The target is 8-oxo-dGTP diphosphatase from a Clostridiales bacterium.

Target sequence: MSEGHGEILVVAALIAGPPHNGLPTWLLTRRSTPGAGYGQWELPGGKVEPGESPADALVRELQEELSITARIGRRRHVLSYKYPARRVILISFEVESEEKTWQLSVHDEARFVTAAEALTLPLLPADFYLFDDLMN

Starting minibinder sequence: MSELEELEEELLEALFGEGENVIFRSPDDIAAQLIDYLGEVFRENPDVDIEAALAAFRIVFEKLGIDEEEQDRLIAEMREELERLQEEARRQ

A model of the two together, with the target as the first chain:
């Protein structure tokens, strides 16, 4: 039997910060744990676990990564990105949080950036496609 | 239900198939791709059960985080278009 089921469902949060020169800003975080993507920037989020809805997964991930209680809003993007070993399907949601400060667990920096600023950072490949889309 | 699961898998392949990176910016874009796929299927087999396809569409929409209100709207619109495409395929 083929092991062609190399798809990973991932959720990501679009957390808006203060606008900069009238442009929207989004929270990006830099990965600090060893492994794939070390030192690269990404939207906060993670894998959807078995039996978990995408929205529930994002609530769990934001609590784990940022120590915030999130309200999950509108779904924005579904993006498919093919890596050599697997396909990542990334679902982005607008997210609101009463908290404005973060307790980072697997990241060493968090920053609100415009889409143009994000594209100057070493982004994970799927996140690059998402921010390139947000530019336009 | 093996039949529904097979159709779900076909729909996911139609959306995210091999080789191409793709981005859908709205639920309507996803629906349009699924409609195109079913149109092709109808040309080869016009007797495909539309209600079975719509049930599989809901499963895909739920997996992709599309909420119930949006699903209901999309399903209603898609039913109309699929019925039209199926009728066209039967006339060929």
């Amino acid at each position: 039997m083929s092991e062609g089921h190399g798809e990973i469902l991932v959720v990501a949060a679009l957390i808006a910060g203060p606008p900069h020169n009238g442009l929207p800003t989004w929270l990006l975080t830099r990965r600090s744990t060893p492994g794939a993507g070390y030192g690269q920037w990404e939207l906060p989020g993670g894998k959807v676990e078995p039996g978990e809805s995408p929205a529930d997964a994002l609530v769990r991930e934001l609590q784990e990564e940022l120590s915030i209680t999130a309200r999950i809003g509108r779904r924005r993007h579904v993006l498919s990105y093919k890596y050599p070993a697997r396909r990542v399907i990334l679902i982005s949601f607008e997210v609101e949080s009463e908290e404005k400060t973060w307790q980072l667990s697997v990241h060493d920096e968090a920053r609100f950036v415009t889409a143009a600023e994000a594209l100057t950072l070493p982004l994970l490949p799927a996140d690059f496609y998402l921010f390139d889309d947000l530019m336009n | 239900m093996s039949e529904l699961e097979e159709l779900e898998e076909e729909l996911l392949e139609a959306l995210f198939g091999e080789g191409e990176n793709v981005i859908f910016r709205s639920p309507d874009d996803i629906a349009a791709q699924l409609i195109d796929y079913l149109g092709e299927v109808f040309r080869e087999n016009p007797d495909v059960d539309i209600e079975a396809a719509l049930a599989a569409f809901r499963i895909v929409f739920e997996k992709l985080g599309i909420d119930e209100e949006e699903q209901d709207r999309l399903i209603a619109e898609m039913r109309e278009e699929l019925e039209r495409l199926q009728e066209e395929a039967r006339r060929q």

Every structure here is predicted, and every change in binding is a computational model's assessment of that structure, not a measurement.

The first candidate carries E62Y + L64Y + G65Q + I66S. Its predicted affinity is far lower than that of the starting design, and it has no reliable placement on the target. In the starting design, the binder's Leu64, in the third helix, rests against the target's Val78, while Gly65 in the following loop lies at the edge of contact with the target's Pro54, Arg75, Ile91 and Phe93. Larger side chains may crowd this corner, although no single change can be blamed. The starting design remains the current lead.

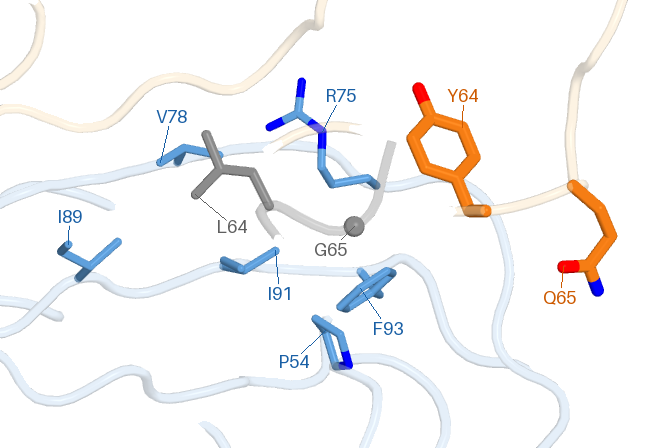
L64Y and G65Q laid onto the earlier design's pose near the target's Pro54, Arg75, Val78 and Ile91, with old side chains gray, new ones orange and target residues blue. Dashes in these pictures mark polar contacts in a single prediction; only those that persist from model to model count as bonds in the text.

With E9Y + V22S + L64W + G65M, predicted affinity again falls far below the lead's, and the binding position is uncertain. An aromatic ring once more replaces Leu64, and a long side chain replaces Gly65, so crowding is a plausible shared cause. The binder's Val22 also matters as part of a strand, its backbone hydrogen-bonded to that of the target's Ser80. Serine favors strand geometry less than valine does and could add to the loss.

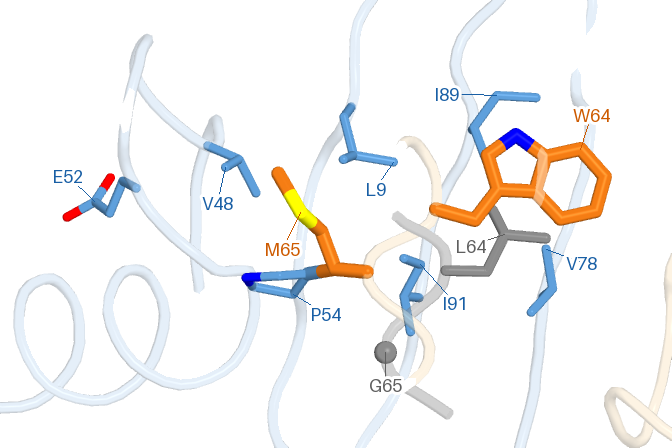
L64W and G65M with the target's Leu9, Pro54, Val78, Ile89 and Ile91.

The single change I23K gives a lower predicted affinity. Ile23, on the binder's strand, lies against the target's His77, Leu79 and Asp133. Lysine keeps the last two contacts and forms a salt bridge with Asp133, and the binder's Val22 gains a backbone hydrogen bond to the target's Ser80. However, the His77 contact disappears, and the binder's Arg25 no longer lies closely against Asp133. The new charge pair apparently cannot make up for the fit of a branched hydrophobic side chain.

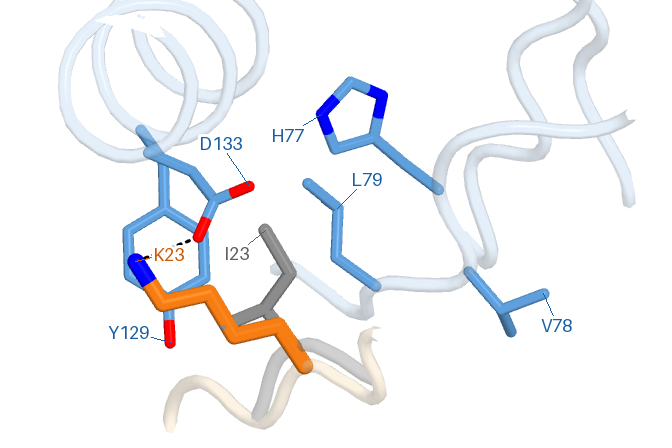
I23K beside the target's His77, Leu79 and Asp133.

Predicted affinity is also lower for R25A. Arg25, in the loop just past the binder's strand, both leans on the target's Asp133 and forms a salt bridge with it. Alanine has neither the reach nor the charge to do so, and only grazes the target's Arg75 and Arg76. Because this change is made alone, it is good evidence that the arginine contributes in the model.

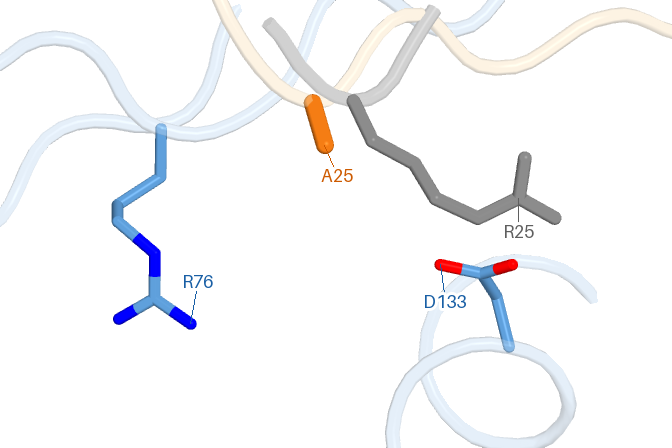
R25A with the target's Arg76 and Asp133.

Next comes G19D + V22I + I30P + I66V, for which predicted affinity is far lower and no dependable complex emerges. The binder's Ile30 sits in the second helix and touches the target's Val78. Proline lacks the backbone NH that helical hydrogen bonding uses, so it could disturb both the helix and that contact. Replacing Gly19 may also restrict the loop near the target's Arg87. These possibilities cannot be separated, and none of the changes is kept.

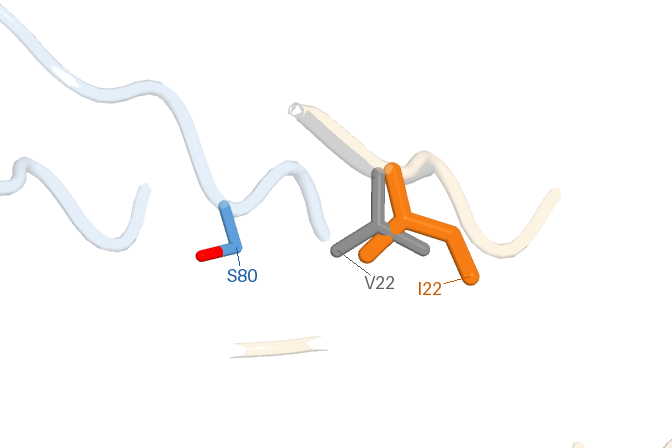
V22I next to the target's Ser80.

I66E raises predicted affinity, and this candidate becomes the current lead. Ile66, in the loop after the binder's third helix, makes only glancing contact with the target's Arg75. Glutamate forms a salt bridge with it, and a negative charge probably suits that neighbor better than a hydrocarbon does. Nearby, the binder's Lys63 comes to rest on the target's Leu9, while the binder's Pro27 loses its close contact with Arg75.

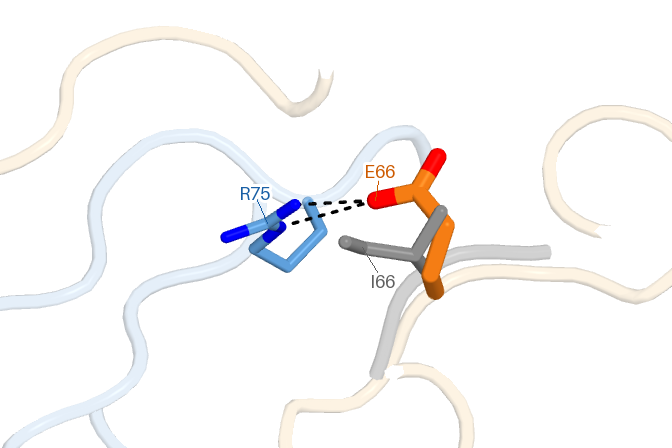
I66E and the target's Arg75.

On this new background, F16Y + E20Q + S26T + P27I has a far lower predicted affinity. The clearest difference is in the binder's first helix, where Phe16 lies across the target's Val78, Ser80 and Ile89. Tyrosine keeps Ile89 but trades the other two for Glu7 and Arg87, perhaps because its hydroxyl is poorly accommodated on the largely nonpolar patch. Gln20 makes a backbone hydrogen bond to Arg87, and positions 26 and 27 stay marginal. The displaced ring is a likely contributor, though F16Y is not tested alone.

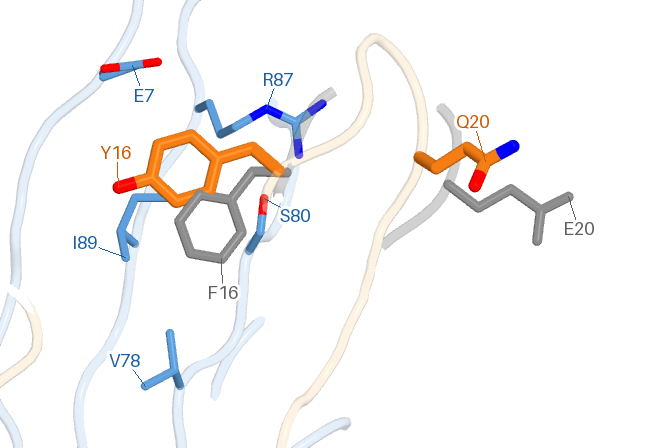
F16Y and E20Q among the target's Glu7, Val78, Ser80, Arg87 and Ile89.

I23K is tried again, now alongside Glu66, and predicted affinity comes out lower than the current lead's. As before, lysine touches the target's Leu79 and Asp133 but gives up His77, and the binder's Val22 gains a backbone hydrogen bond to Ser80. This time no salt bridge forms at position 23. Isoleucine is thus preferred in both backgrounds, whether or not the lysine finds a charged partner.

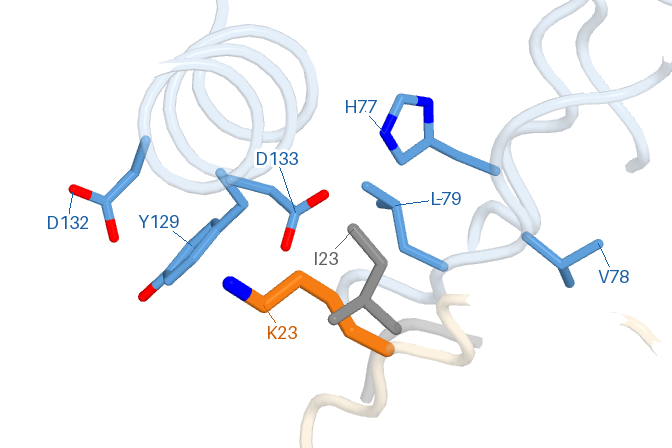
I23K with the target's His77, Leu79, Asp132 and Asp133.

N21H leaves predicted affinity essentially unchanged. Asn21, on the binder's strand, sits against the target's Tyr81 and Tyr129 and hydrogen-bonds to the backbone of Lys82. Histidine keeps both tyrosine contacts and loses that bond, while the binder's Glu20 gains a bond from its own backbone to that of Lys82. One interaction seems to stand in for the other, and the lead keeps Asn21.

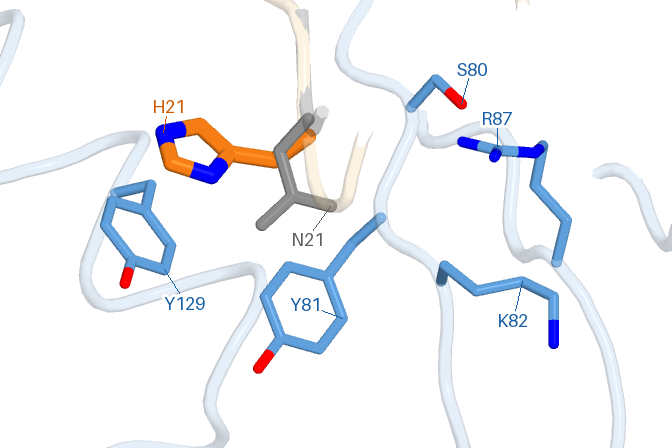
N21H near the target's Tyr81, Lys82 and Tyr129.

For E18G + G19H + N21H + V22I, predicted affinity is higher, and all four changes pass into the current lead. His21 lies against the two target tyrosines, and Glu20 again pairs with the backbone of Lys82. His19 and Ile22 preserve their predecessors' backbone bonds to the target's Arg87 and Ser80, respectively. Gly18 makes no lasting contact, but the binder's Phe16 now also lies against Arg87.

Since N21H alone is neutral, the gain seems to need at least one of the other changes. Moving the glycine may let the loop settle differently, and isoleucine is well suited to a strand. The result also shows that V22I, earlier part of a much poorer combination, can be tolerated.

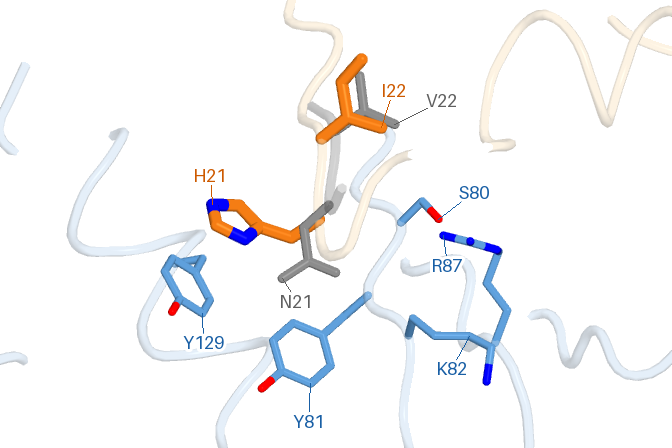
N21H and V22I with the target's Ser80, Tyr81, Lys82, Arg87 and Tyr129.

The candidate A14G + E20D + F24Y + I75L has about the same predicted affinity as the lead and is not adopted. The binder's positions 14 and 75, both in helices, have no persistent contact with the target before or after. Asp20 and Tyr24 retain the backbone hydrogen bonds to the target's Lys82 and Val78. Those bonds use no side-chain atoms, which may explain why conservative replacements make little difference.

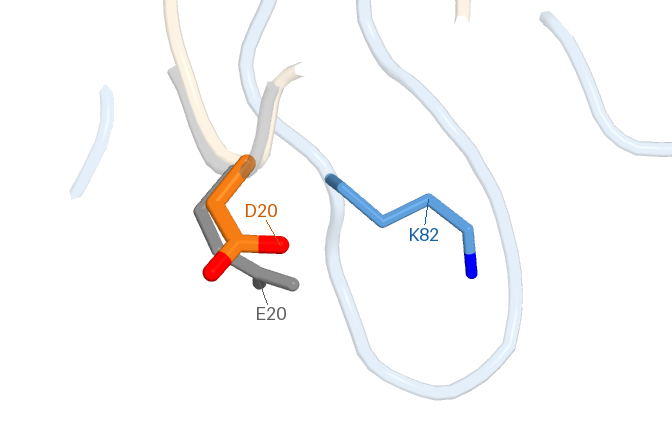
E20D beside the target's Lys82.

L12E + I22F + E62L + K63R lowers predicted affinity. In the binder's first helix, Glu12 puts a negative charge close to the target's Glu7, which leucine only brushes. Arg63 loses the close contact that lysine has with the target's Leu9, and the binder's Phe16 loses its side-chain contact with Arg87. Phe22 keeps the backbone bond to Ser80, Leu62 remains peripheral, and the binder's Phe24 gains contact with the target's Val78. Charge repulsion and looser packing are reasonable explanations, but their shares are unknown.

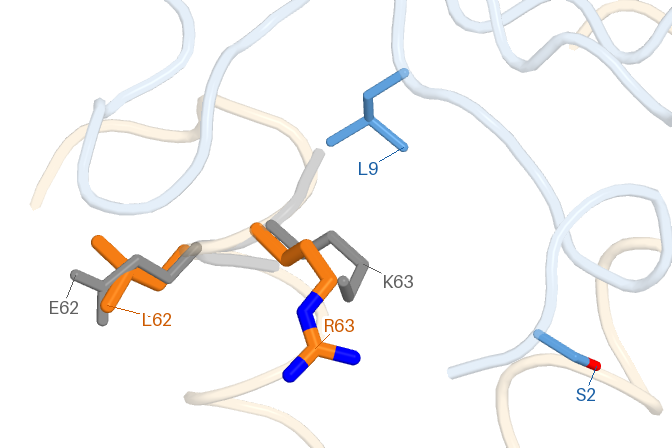
K63R and E62L, shown with the target's Ser2 and Leu9.

With E9A + E51D + K63L + E66I, predicted affinity is lower as well. Restoring isoleucine at position 66 removes the salt bridge to the target's Arg75, and the binder's Leu64 loses a backbone hydrogen bond to the same arginine. Pro27 regains its contact there, and Leu63 touches the target's Met1 as well as Leu9, but these additions evidently fall short. The binder's positions 9 and 51 make no regular contact. The loss agrees with the earlier gain from I66E alone.

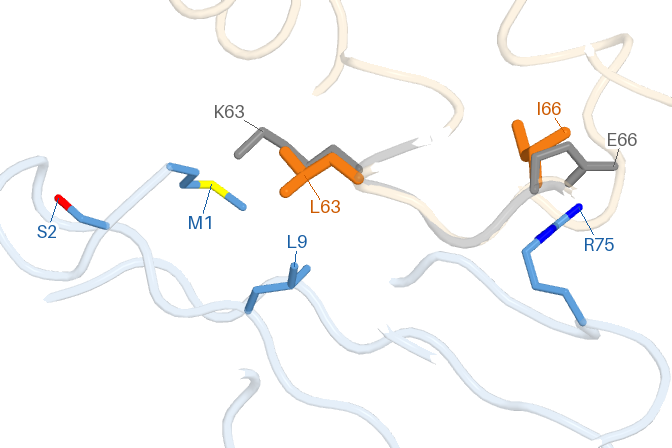
K63L and E66I with the target's Met1, Leu9 and Arg75.

A higher predicted affinity follows from E10D + P27G + L34I + L38M, which becomes the current lead. Gly27, in the binder's second helix, only skims the target's Arg75, just as proline does. Positions 10, 34 and 38 form no stable contact with the target in either design. The contacts do not explain this gain. A subtle adjustment of the binder's helices is possible, but no individual change can take the credit.

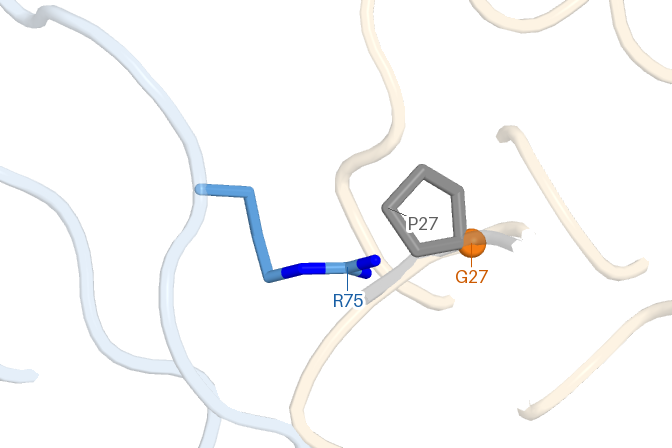
P27G near the target's Arg75.

Under E9N + E20M + I23Q + R25I, predicted affinity drops far below the lead's, and the binder shifts on the target. Its strand slides by one residue: Gln23 now pairs with the backbone of the target's Ser80 and Ile25 with that of Val78, roles previously held by positions 22 and 24. His21 likewise takes over the bond to Lys82 from position 20.

The side-chain contacts of Ile23 and the salt bridge from Arg25 to Asp133 are gone, and the binder's Phe16 loses its packing against Val78 and Arg87. Backbone bonds can form in more than one register, so the side chains at 23 and 25 probably help select the favorable one.

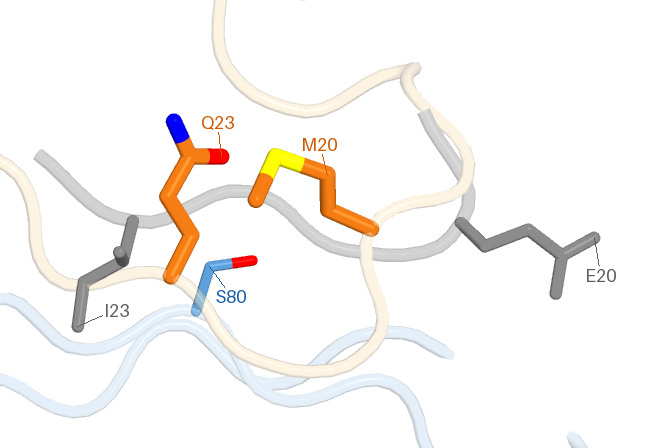
I23Q and E20M near the target's Ser80, with the old binder laid onto the new pose.

E8H + E20L + H21A + R25L also yields a far lower predicted affinity, and the model cannot place the binder with any certainty. Alanine removes the ring that lies against the target's Tyr81 and Tyr129, and leucine cannot reproduce the salt bridge to Asp133. Losing side-chain support at both ends of the binder's strand may be enough to unsettle it, though the changes at 8 and 20 could also contribute.

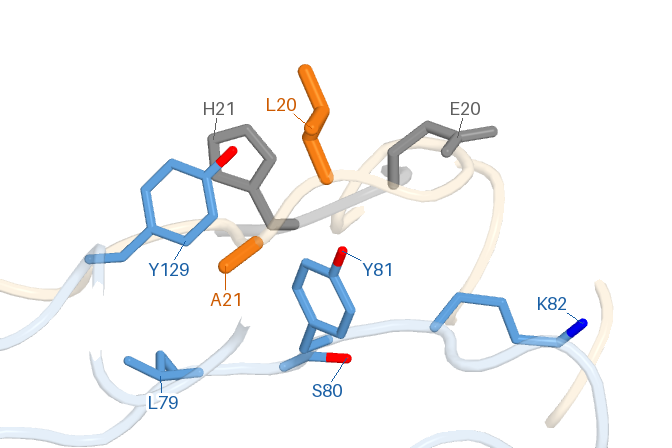
H21A and E20L with the target's Leu79, Ser80, Tyr81, Lys82 and Tyr129.

The combination E9K + E20I + R25Q + E62P is far lower in predicted affinity, again without a trustworthy binding position. Glutamine is polar but lacks the positive charge with which Arg25 meets the target's Asp133. Isoleucine introduces a hydrophobic branch into the loop that bonds to the target's Lys82, and Pro62 may distort the helix carrying the binder's Lys63 and Leu64. Any of these could be involved.

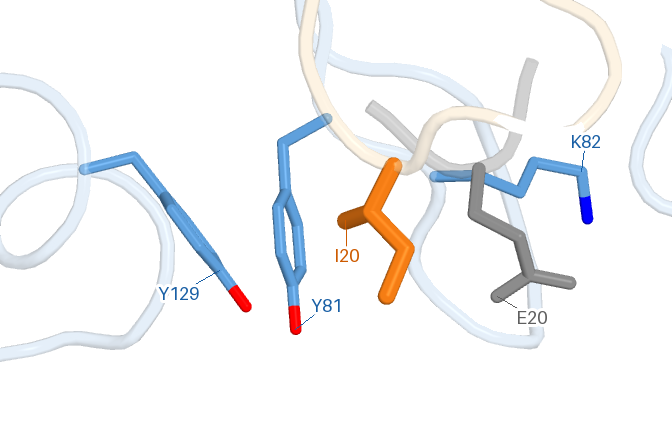
E20I near the target's Tyr81, Lys82 and Tyr129.

Tested alone, F24Y makes no appreciable difference to predicted affinity, and the lead retains phenylalanine. Either residue joins the binder's strand to the target's Val78 through a backbone hydrogen bond. The added hydroxyl appears to be tolerated without finding a useful partner, consistent with the earlier neutral combination containing this change.

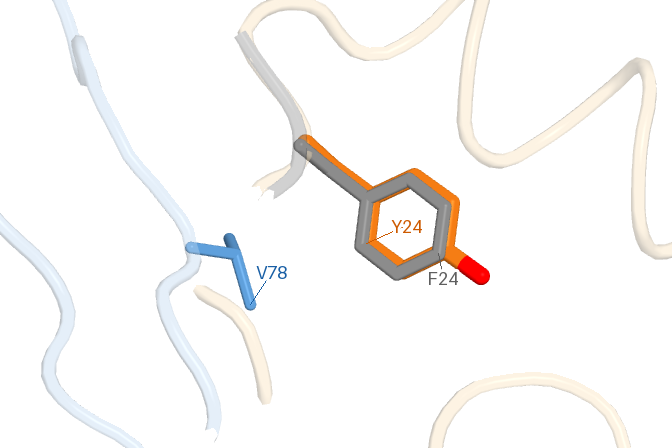
F24Y beside the target's Val78.

Predicted affinity is lower with I23H. Histidine still touches the target's His77, Leu79 and Asp133, but the binder's Arg25 loses its close packing against Asp133. Merely keeping the His77 contact, which lysine loses, is therefore insufficient. Histidine, lysine and glutamine are all more polar than isoleucine, and their results together suggest that this site favors a compact hydrophobic side chain.

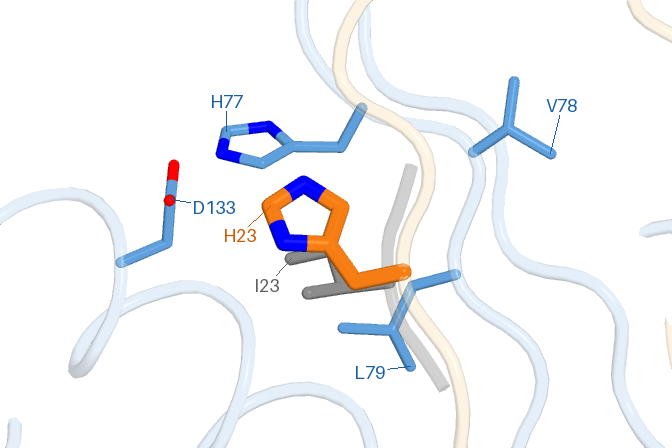
I23H with the target's His77, Val78, Leu79 and Asp133.

The best design overall is the lead reached through I66E, then E18G + G19H + N21H + V22I, then E10D + P27G + L34I + L38M. Its predicted affinity is far higher than the starting design's, and its interface is modelled with confidence.

Final sequence: MSELEELEEDLLEALFGGHEHIIFRSGDDIAAQIIDYMGEVFRENPDVDIEAALAAFRIVFEKLGEDEEEQDRLIAEMREELERLQEEARRQ

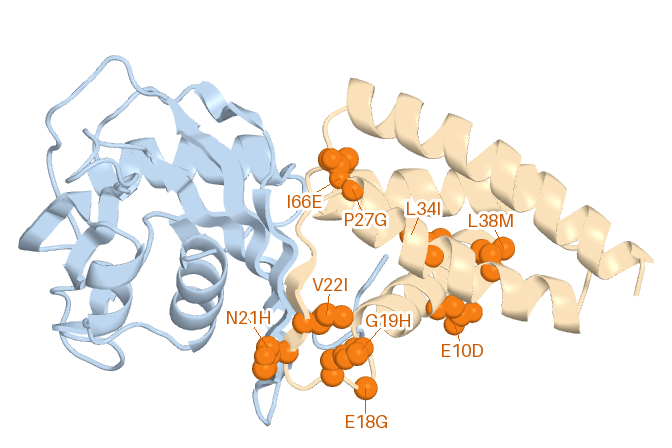
The final complex, with the target pale blue, the binder pale orange and side chains that differ from the start as orange spheres.

For this target, the predictions favor a binder that lays a strand along the target's own, with the backbones of binder positions 20, 22 and 24 bonded to Lys82, Ser80 and Val78. These positions accept some conservative replacements. The side chains in between should include isoleucine at 23, against the target's His77 and Leu79, and histidine or asparagine at 21, against Tyr81 and Tyr129. Around the strand, the binder's Phe16, Ile30 and Leu64 provide hydrophobic cover for the target's Val78, its Lys63 rests on Leu9, and its backbone at 16 and 19 bonds to Arg87. Two charges are supported by single changes: arginine at 25 for the target's Asp133, and glutamate at 66 for its Arg75.

The predictions most clearly disfavor lysine or histidine at 23 and loss of the arginine at 25. Evidence from combined changes also cautions against tyrosine at 16, alanine at 21, bulky residues at 64 and 65, a negative charge near the target's Glu7, and new prolines in the helices that support the interface.